Scientist: The target is the bacterial medium/long-chain acyl-CoA thioesterase YigI: MIVSDADYELKVRSSFDKQNLMKTLGAQLVAVGPGTCEIELPFSSSLGQQHGFLHAGATTSIADSAAGYAAYTLTPKGSSVLTTELKINLLSPAQGERFFARAEVLKAGKTLTVVTSKVFAVQKGQEKLCAFLTASIMTVPHAETI

The starting antibody Fv, numbered sequentially along each chain, is: VH: QVQLQESGPGLVKPSETLSLTCTVSGGSISGGYYDWGWIRQPPGKGLEWIGSIYYDGSTYYNPSLKSRVTISVDTSKNQFSLKMNSMTAADTAVYYCARVIRFRRVRYNGGKIVIIDYWGQGTLVTVSS VL: QSALTQPPSVSGAPGQRVAISCTGSSALIGEEYSVHWYQQLPRTAPKLLIYGNNKRRSGVPDRFSGSQSGTSASLVITGLQPEDEADYFCQSYDNSLRAVVFGTGTKVTVL

Predicted starting complex, target first:
């Protein structure tokens, strides 16, 4: 992937730290690269559903955020991103001590970027794919302030 | 692409208040991706952090200056400002405004990382009677 | 006690290698992304050169490199050029004081 903003990691990390949902979940930005993003989420019972698995809402949130930031790495300076569409397939129970959302841009256009994001559950050192997300991410300009 | 420009008086009398404004172009303060900061450098000396502000009004001040410093933001003008009370000759310095990146450490329990990625050209403020 | 100590000056001939040390407490140095480096050319503002111990800012020549080991960080310039004559500052963040800390500064002279 070719970046138009060579300092993409600085903007992504600053933006992630200011995203209140990721703070609420306890998510951490592990890695950022050209068209890629990895978010880690430690399991907490407050994020669990009744059977002790990670709630699908939390799974979806880290998958979508990773997808958005993967796309954000490829946007020009002074641009931002918005998710316009996402679909997630919950492939197996999200049971584990921690979770990783790993996103990769499939195709970057001027306006539309298509991203895949995979969520892995980690249990006793073993990773298992538990979810797969596809997203359409729109590049929008930052407007000057009024 | 982002540019920062300091403006304000170059001369301040002892005991008076310094007031500086930084105008941001090529980027947006209200975009919420960055903090906005002030650093100073006495002539021939090192750099001293003054503080920063996030567009929601949250401020982060150098503890040694906190009692004299107010940083504010005006998102409608895409500007942020520094006021420093009770100026003395020791406050003579070049004052820089800056764009600041602040985030949590990845593998550390809640510690912060702070990086200054763009600096204004600086403005000399002389405190003289 | 929040301090980052640098040598006051270093010098080298064109083409030589120079290194600038930055030492401090384990609270300031020793973790990932701890130390950032700024170049200040004469009568100009500082600019970000290296961030996160060893990551080069876009547009910075690859003859500049950063590293960290223990409570020490280092900026290395290989193939020293006349335009590298400047002041260099390391910088970290003191989480207990909630304050940015700059190093004492190093003047690089090209002979």

Colleague: Every structure and binding effect here is a computational prediction, not a measurement.

Scientist: What does heavy Y118R do in the first round?

Colleague: Computed binding goes down, so the starting design remains our template. This CDR-H3 tyrosine grazes target K77, whereas arginine finds no steady contact, perhaps because both are positive. The salt bridge from heavy D35 to target K18 also disappears.

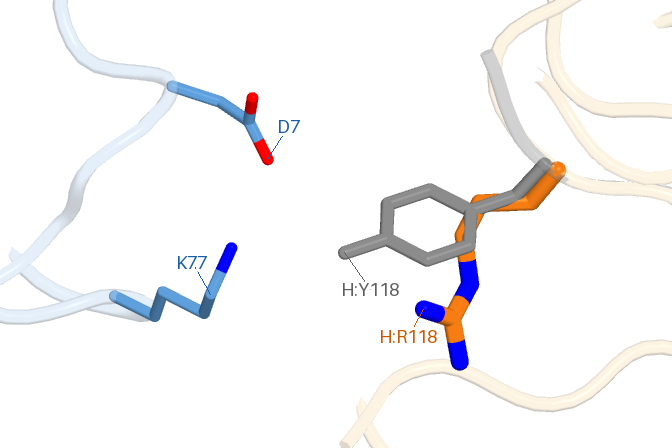
Heavy Y118R is shown with target D7 and K77, with the old side chain gray, the new one orange and target residues blue. These views use one predicted model apiece and draw its polar contacts as dashes; the description keeps to bonds found in a majority of the models.

Scientist: And heavy F103A, also in CDR-H3?

Colleague: It ranks about level, and the template stays. Phenylalanine rests against target R13 and D17, while alanine reaches only R13. The ring seems dispensable here.

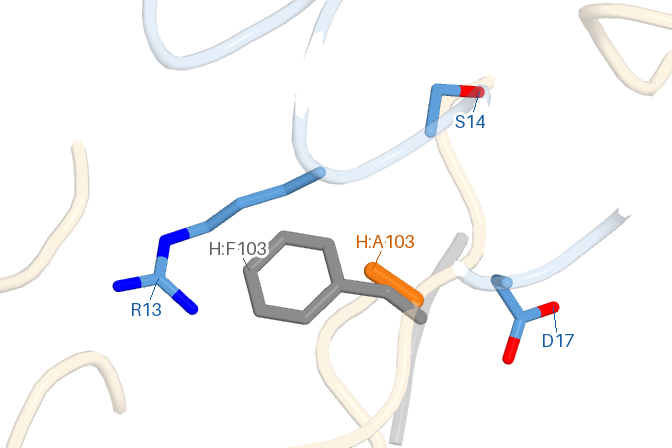
Heavy F103A is shown with target R13, S14 and D17.

Scientist: How about heavy S28L in CDR-H1?

Colleague: That is predicted to improve binding and becomes the template. Serine only brushes T145, in a helix near the target's C-terminus, while leucine packs against it, plausibly through its larger nonpolar surface. Heavy Y33 also gains a backbone hydrogen bond to target K18.

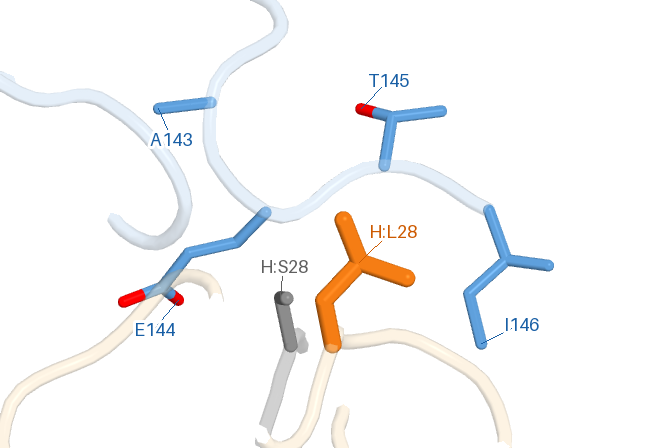
Heavy S28L is shown with target A143 through I146.

Scientist: What happens with heavy V106G in CDR-H3?

Colleague: Computed binding hardly moves, so valine stays. It lies against V30 on a target strand, whereas glycine just skims Q28 and L29. That hydrophobic contact apparently contributes little.

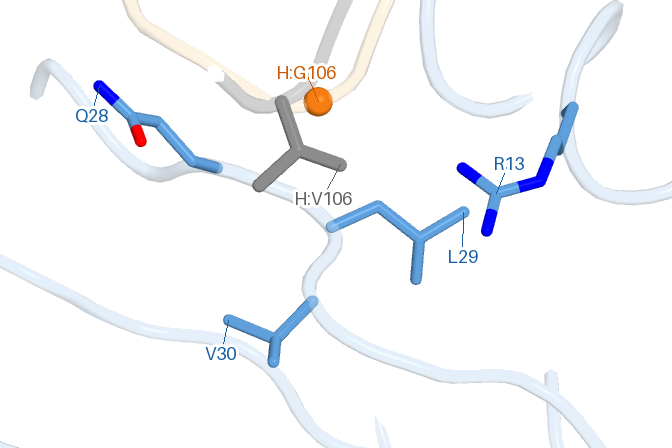
Heavy V106G is shown with target R13, Q28, L29 and V30.

Scientist: What about light Y51D, in the framework?

Colleague: It ranks far lower and is dropped. Tyrosine hydrogen-bonds to target D7 and covers L10. Aspartate scarcely reaches L10 and probably sits poorly near the acidic D7. Light Y33 also loses target E9, and light S58 its backbone bond to D7. New contacts, from heavy F103 to target L10 and heavy K112 to target D17, do not compensate.

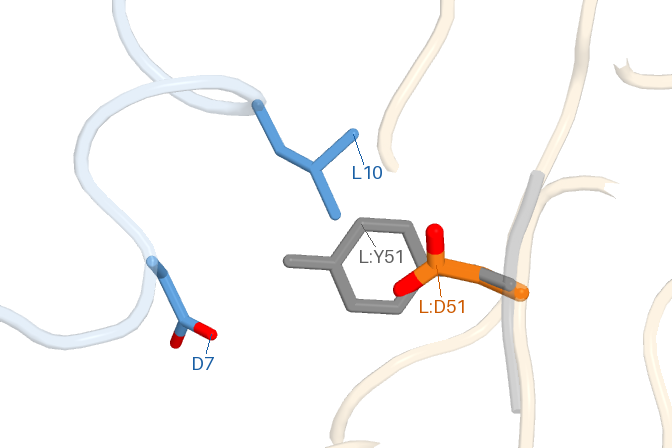
Light Y51D is shown with target D7 and L10.

Scientist: Does heavy Y34H in CDR-H1 change anything?

Colleague: The ranking is much the same, and so the template stands. Tyrosine has only glancing contact with target K11, S14 and E144, and histidine with E144 alone, so there seems little to lose.

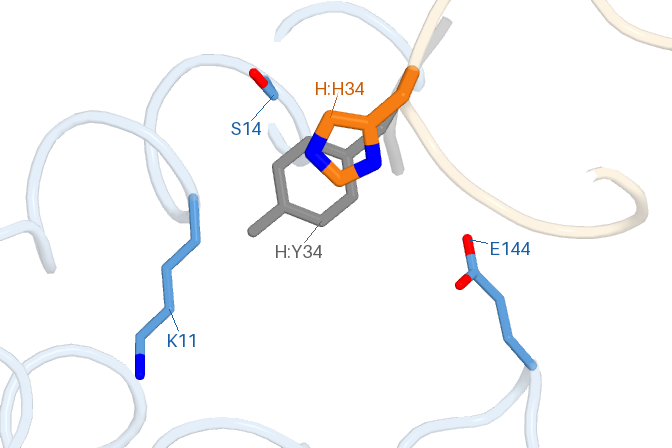
Heavy Y34H is shown with target K11, S14 and E144.

Scientist: And heavy Y34F?

Colleague: Computed binding again holds steady, and tyrosine stays. Phenylalanine turns the faint touch on target E144 into real packing, without evident benefit. The hydroxyl looks unnecessary.

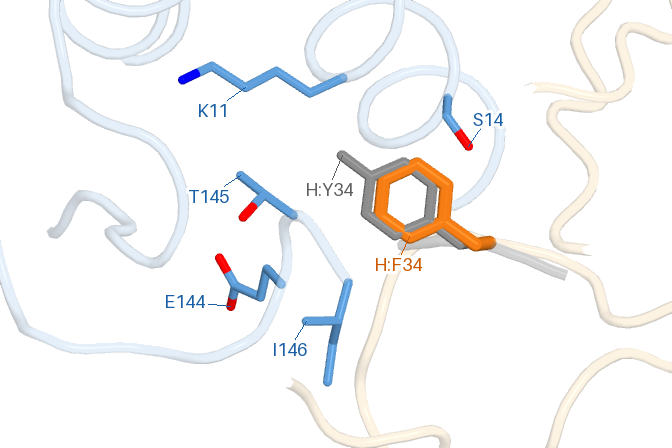
Heavy Y34F is shown with target K11, S14, E144, T145 and I146.

Scientist: How does light Y51M fare?

Colleague: It is predicted to impair binding severely and is discarded. The complex has no reliable pose, so methionine's contacts cannot be read. Since this neutral residue fares badly too, aspartate's charge is unlikely to be the whole story. Tyrosine's pairing of a ring for target L10 with a hydroxyl for D7 probably matters.

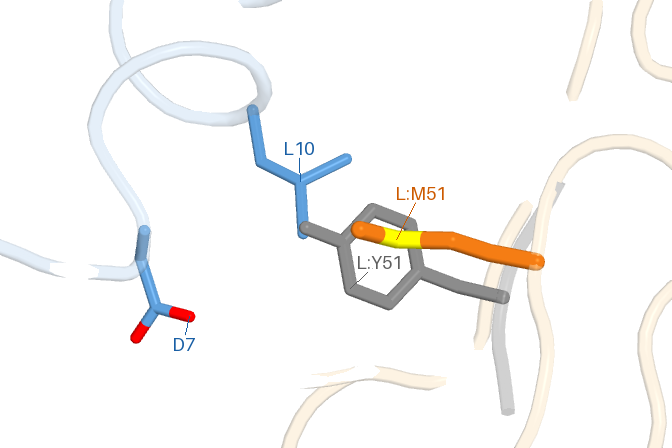
Light Y51M is shown with target D7 and L10.

Scientist: What comes of heavy I101L in CDR-H3?

Colleague: Computed binding goes down, so isoleucine stays. Both isomers pack against target L10. Heavy R104 even gains packing on target F16, and heavy K112 a salt bridge to target D17. The contacts do not explain the decline.

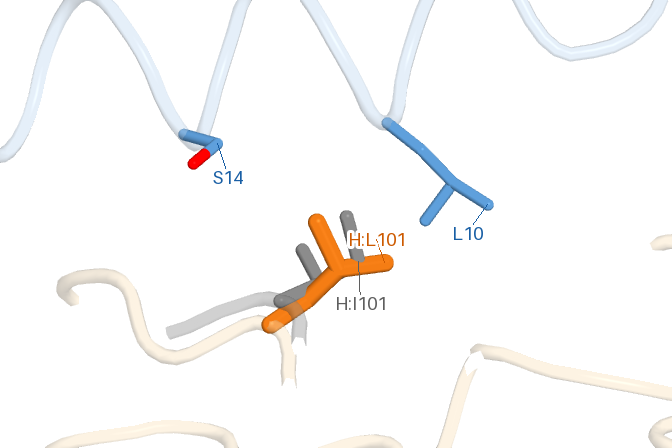
Heavy I101L is shown with target L10 and S14.

Scientist: And heavy V106P?

Colleague: It ranks higher and joins heavy L28 in the template. Valine's contact with target V30 gives way to proline lying against R13 on the helix. Proline restricts the backbone and may steady CDR-H3 there, which flexible glycine would not do.

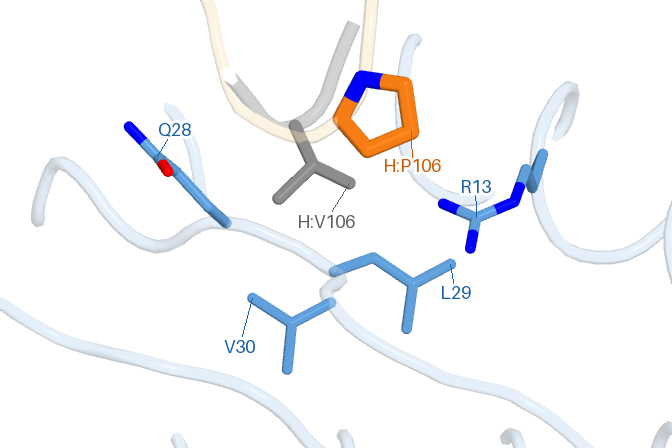
Heavy V106P is shown with target R13, Q28, L29 and V30.

Scientist: What does heavy F103R do?

Colleague: Computed binding falls sharply, and phenylalanine stays. Its packing on target R13 and D17 cannot be compared with arginine's, because the variant's placement is uncertain. Another positive charge beside target R13, in an arginine-rich loop, may be the trouble.

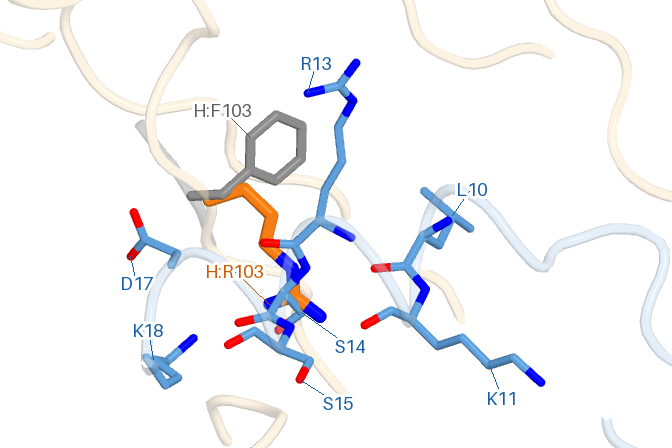
Heavy F103R, laid onto the earlier design's pose, is shown with target L10, K11, R13, S14, S15, D17 and K18.

Scientist: How about heavy S30I in CDR-H1?

Colleague: It ranks about even and is not kept. Neither residue holds a steady target contact. Elsewhere, heavy R104 gains a hydrogen bond to target A27's backbone, while light Y33 and R57 lose packing on target R13 and D7, respectively.

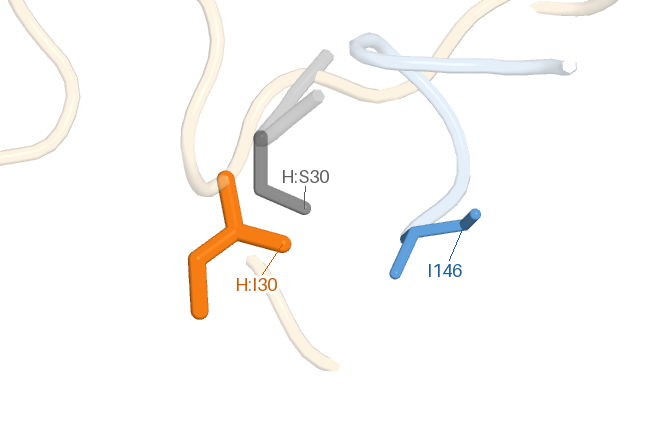
Heavy S30I is shown with target I146.

Scientist: And its neighbor, heavy G31F?

Colleague: That is predicted to improve binding greatly, making it the new template. Glycine merely grazes target A143, whereas phenylalanine packs against S80, A143 and E144, apparently filling vacant space between a strand and the C-terminal helix. Heavy Y33 trades packing on target S14 and its K18 contacts for packing on Y72 and a hydrogen bond to S80. Heavy Y34 settles against target S14.

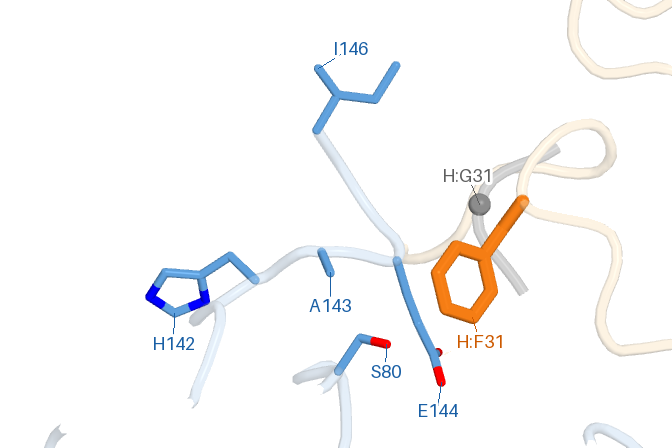
Heavy G31F is shown with target S80, H142, A143, E144 and I146.

Scientist: What happens with heavy F103D?

Colleague: It ranks lower and is set aside. Aspartate keeps the packing on target R13 and D17 and adds a salt bridge to R13, while light S58 picks up target A6. But the new charge sits close to the negative D17. With opposite target charges side by side, either charge on the binder may be repelled, which fits neutral alanine being tolerated.

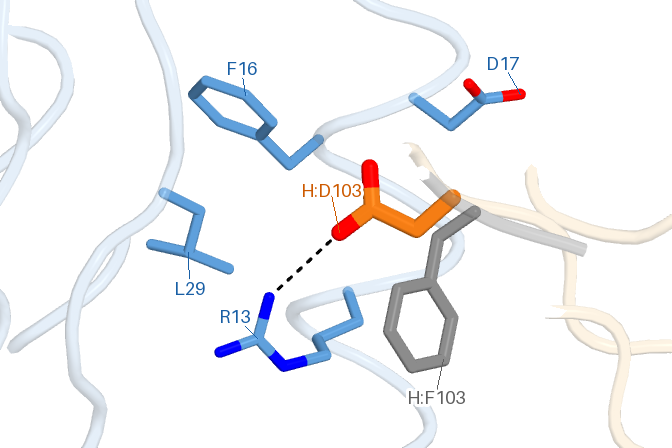
Heavy F103D is shown with target R13, F16, D17 and L29.

Scientist: What about heavy F31S?

Colleague: Computed binding drops steeply, so phenylalanine remains. Serine keeps no steady hold on target S80, A143 or E144. Heavy L28, Y33 and Y34 also lose their packing on target T145, Y72 and S14, respectively. The ring seems to brace CDR-H1, which simply replacing glycine does not achieve.

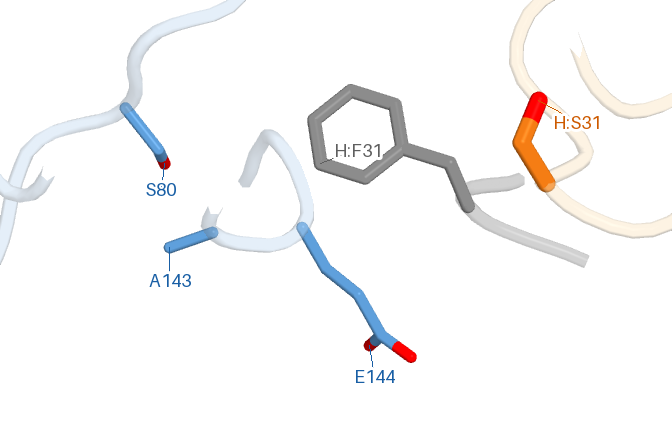
Heavy F31S is shown with target S80, A143 and E144.

Scientist: How does light Y33F in CDR-L1 do?

Colleague: It is predicted to leave binding much as it is, and the template keeps tyrosine. Phenylalanine preserves the packing on target E9 and R13 but cannot make tyrosine's hydrogen bonds to them. Those bonds may add little, since water can satisfy the same groups.

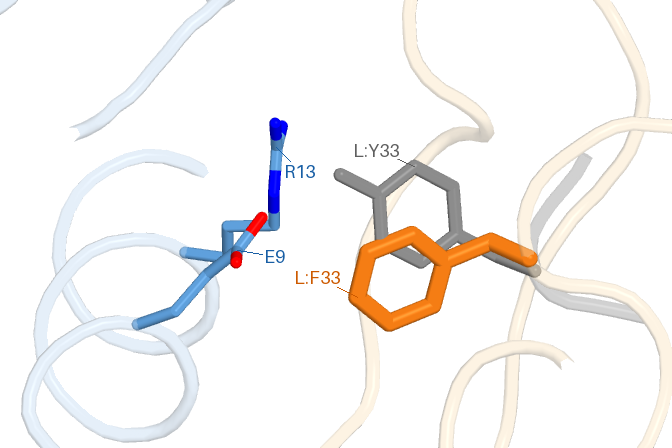
Light Y33F is shown with target E9 and R13.

Scientist: And heavy Y55H in CDR-H2?

Colleague: The ranking barely shifts, and the substitution is not adopted. Neither side chain engages the target steadily, which probably explains the indifference.

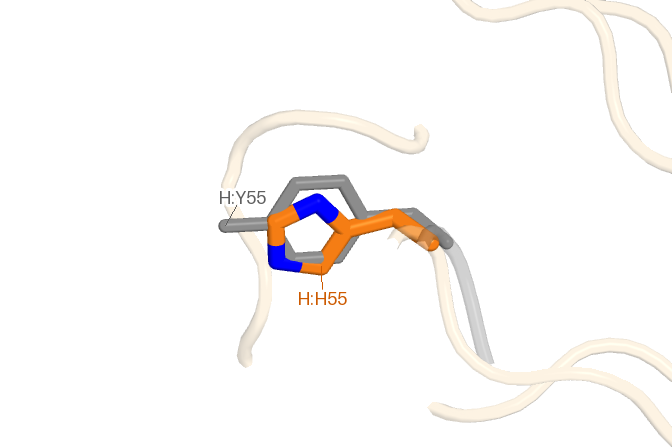
Heavy Y55H is shown, with no target residue close enough to be drawn.

Scientist: Which design is best overall?

Colleague: Heavy S28L+G31F+V106P ranks far higher than the start and has a confidently predicted interface. Its sequence is: VH: QVQLQESGPGLVKPSETLSLTCTVSGGLISFGYYDWGWIRQPPGKGLEWIGSIYYDGSTYYNPSLKSRVTISVDTSKNQFSLKMNSMTAADTAVYYCARVIRFRRPRYNGGKIVIIDYWGQGTLVTVSS VL: QSALTQPPSVSGAPGQRVAISCTGSSALIGEEYSVHWYQQLPRTAPKLLIYGNNKRRSGVPDRFSGSQSGTSASLVITGLQPEDEADYFCQSYDNSLRAVVFGTGTKVTVL

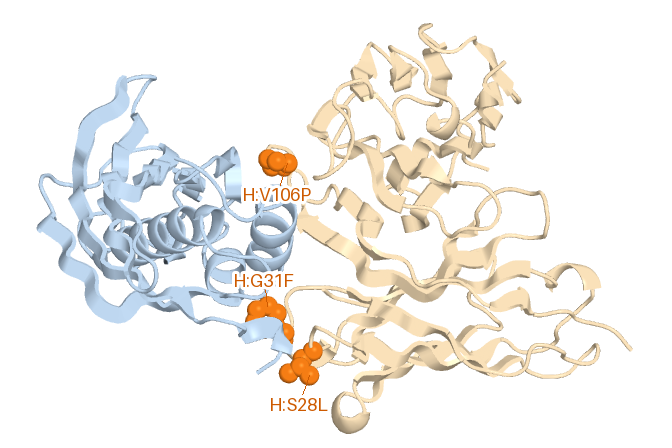
The whole final complex is shown with the target pale blue, the binder pale orange and side chains that differ from the start as orange spheres.

Scientist: So what does this target want from a binder?

Colleague: The predictions favor nonpolar bulk against its C-terminal region: phenylalanine at heavy 31 over target S80, A143 and E144, and leucine at heavy 28 against T145 and I146.

Along the target's N-terminal helix, they favor tyrosine at light 51 and isoleucine at heavy 101 against L10, and proline at heavy 106 against R13. Heavy 103 prefers an uncharged side chain, and light 33 does equally well with tyrosine or phenylalanine.

The model also has salt bridges from heavy D35 and R102 to target K18 and D17, and from light K55 and R57 to target E9 and D7, though no round tests those binder residues directly.

The substitutions to avoid are small residues at heavy 31, either charge at heavy 103, leucine at heavy 101, arginine at heavy 118, and aspartate or methionine at light 51. Those tried at heavy 30, 34 and 55 make little predicted difference.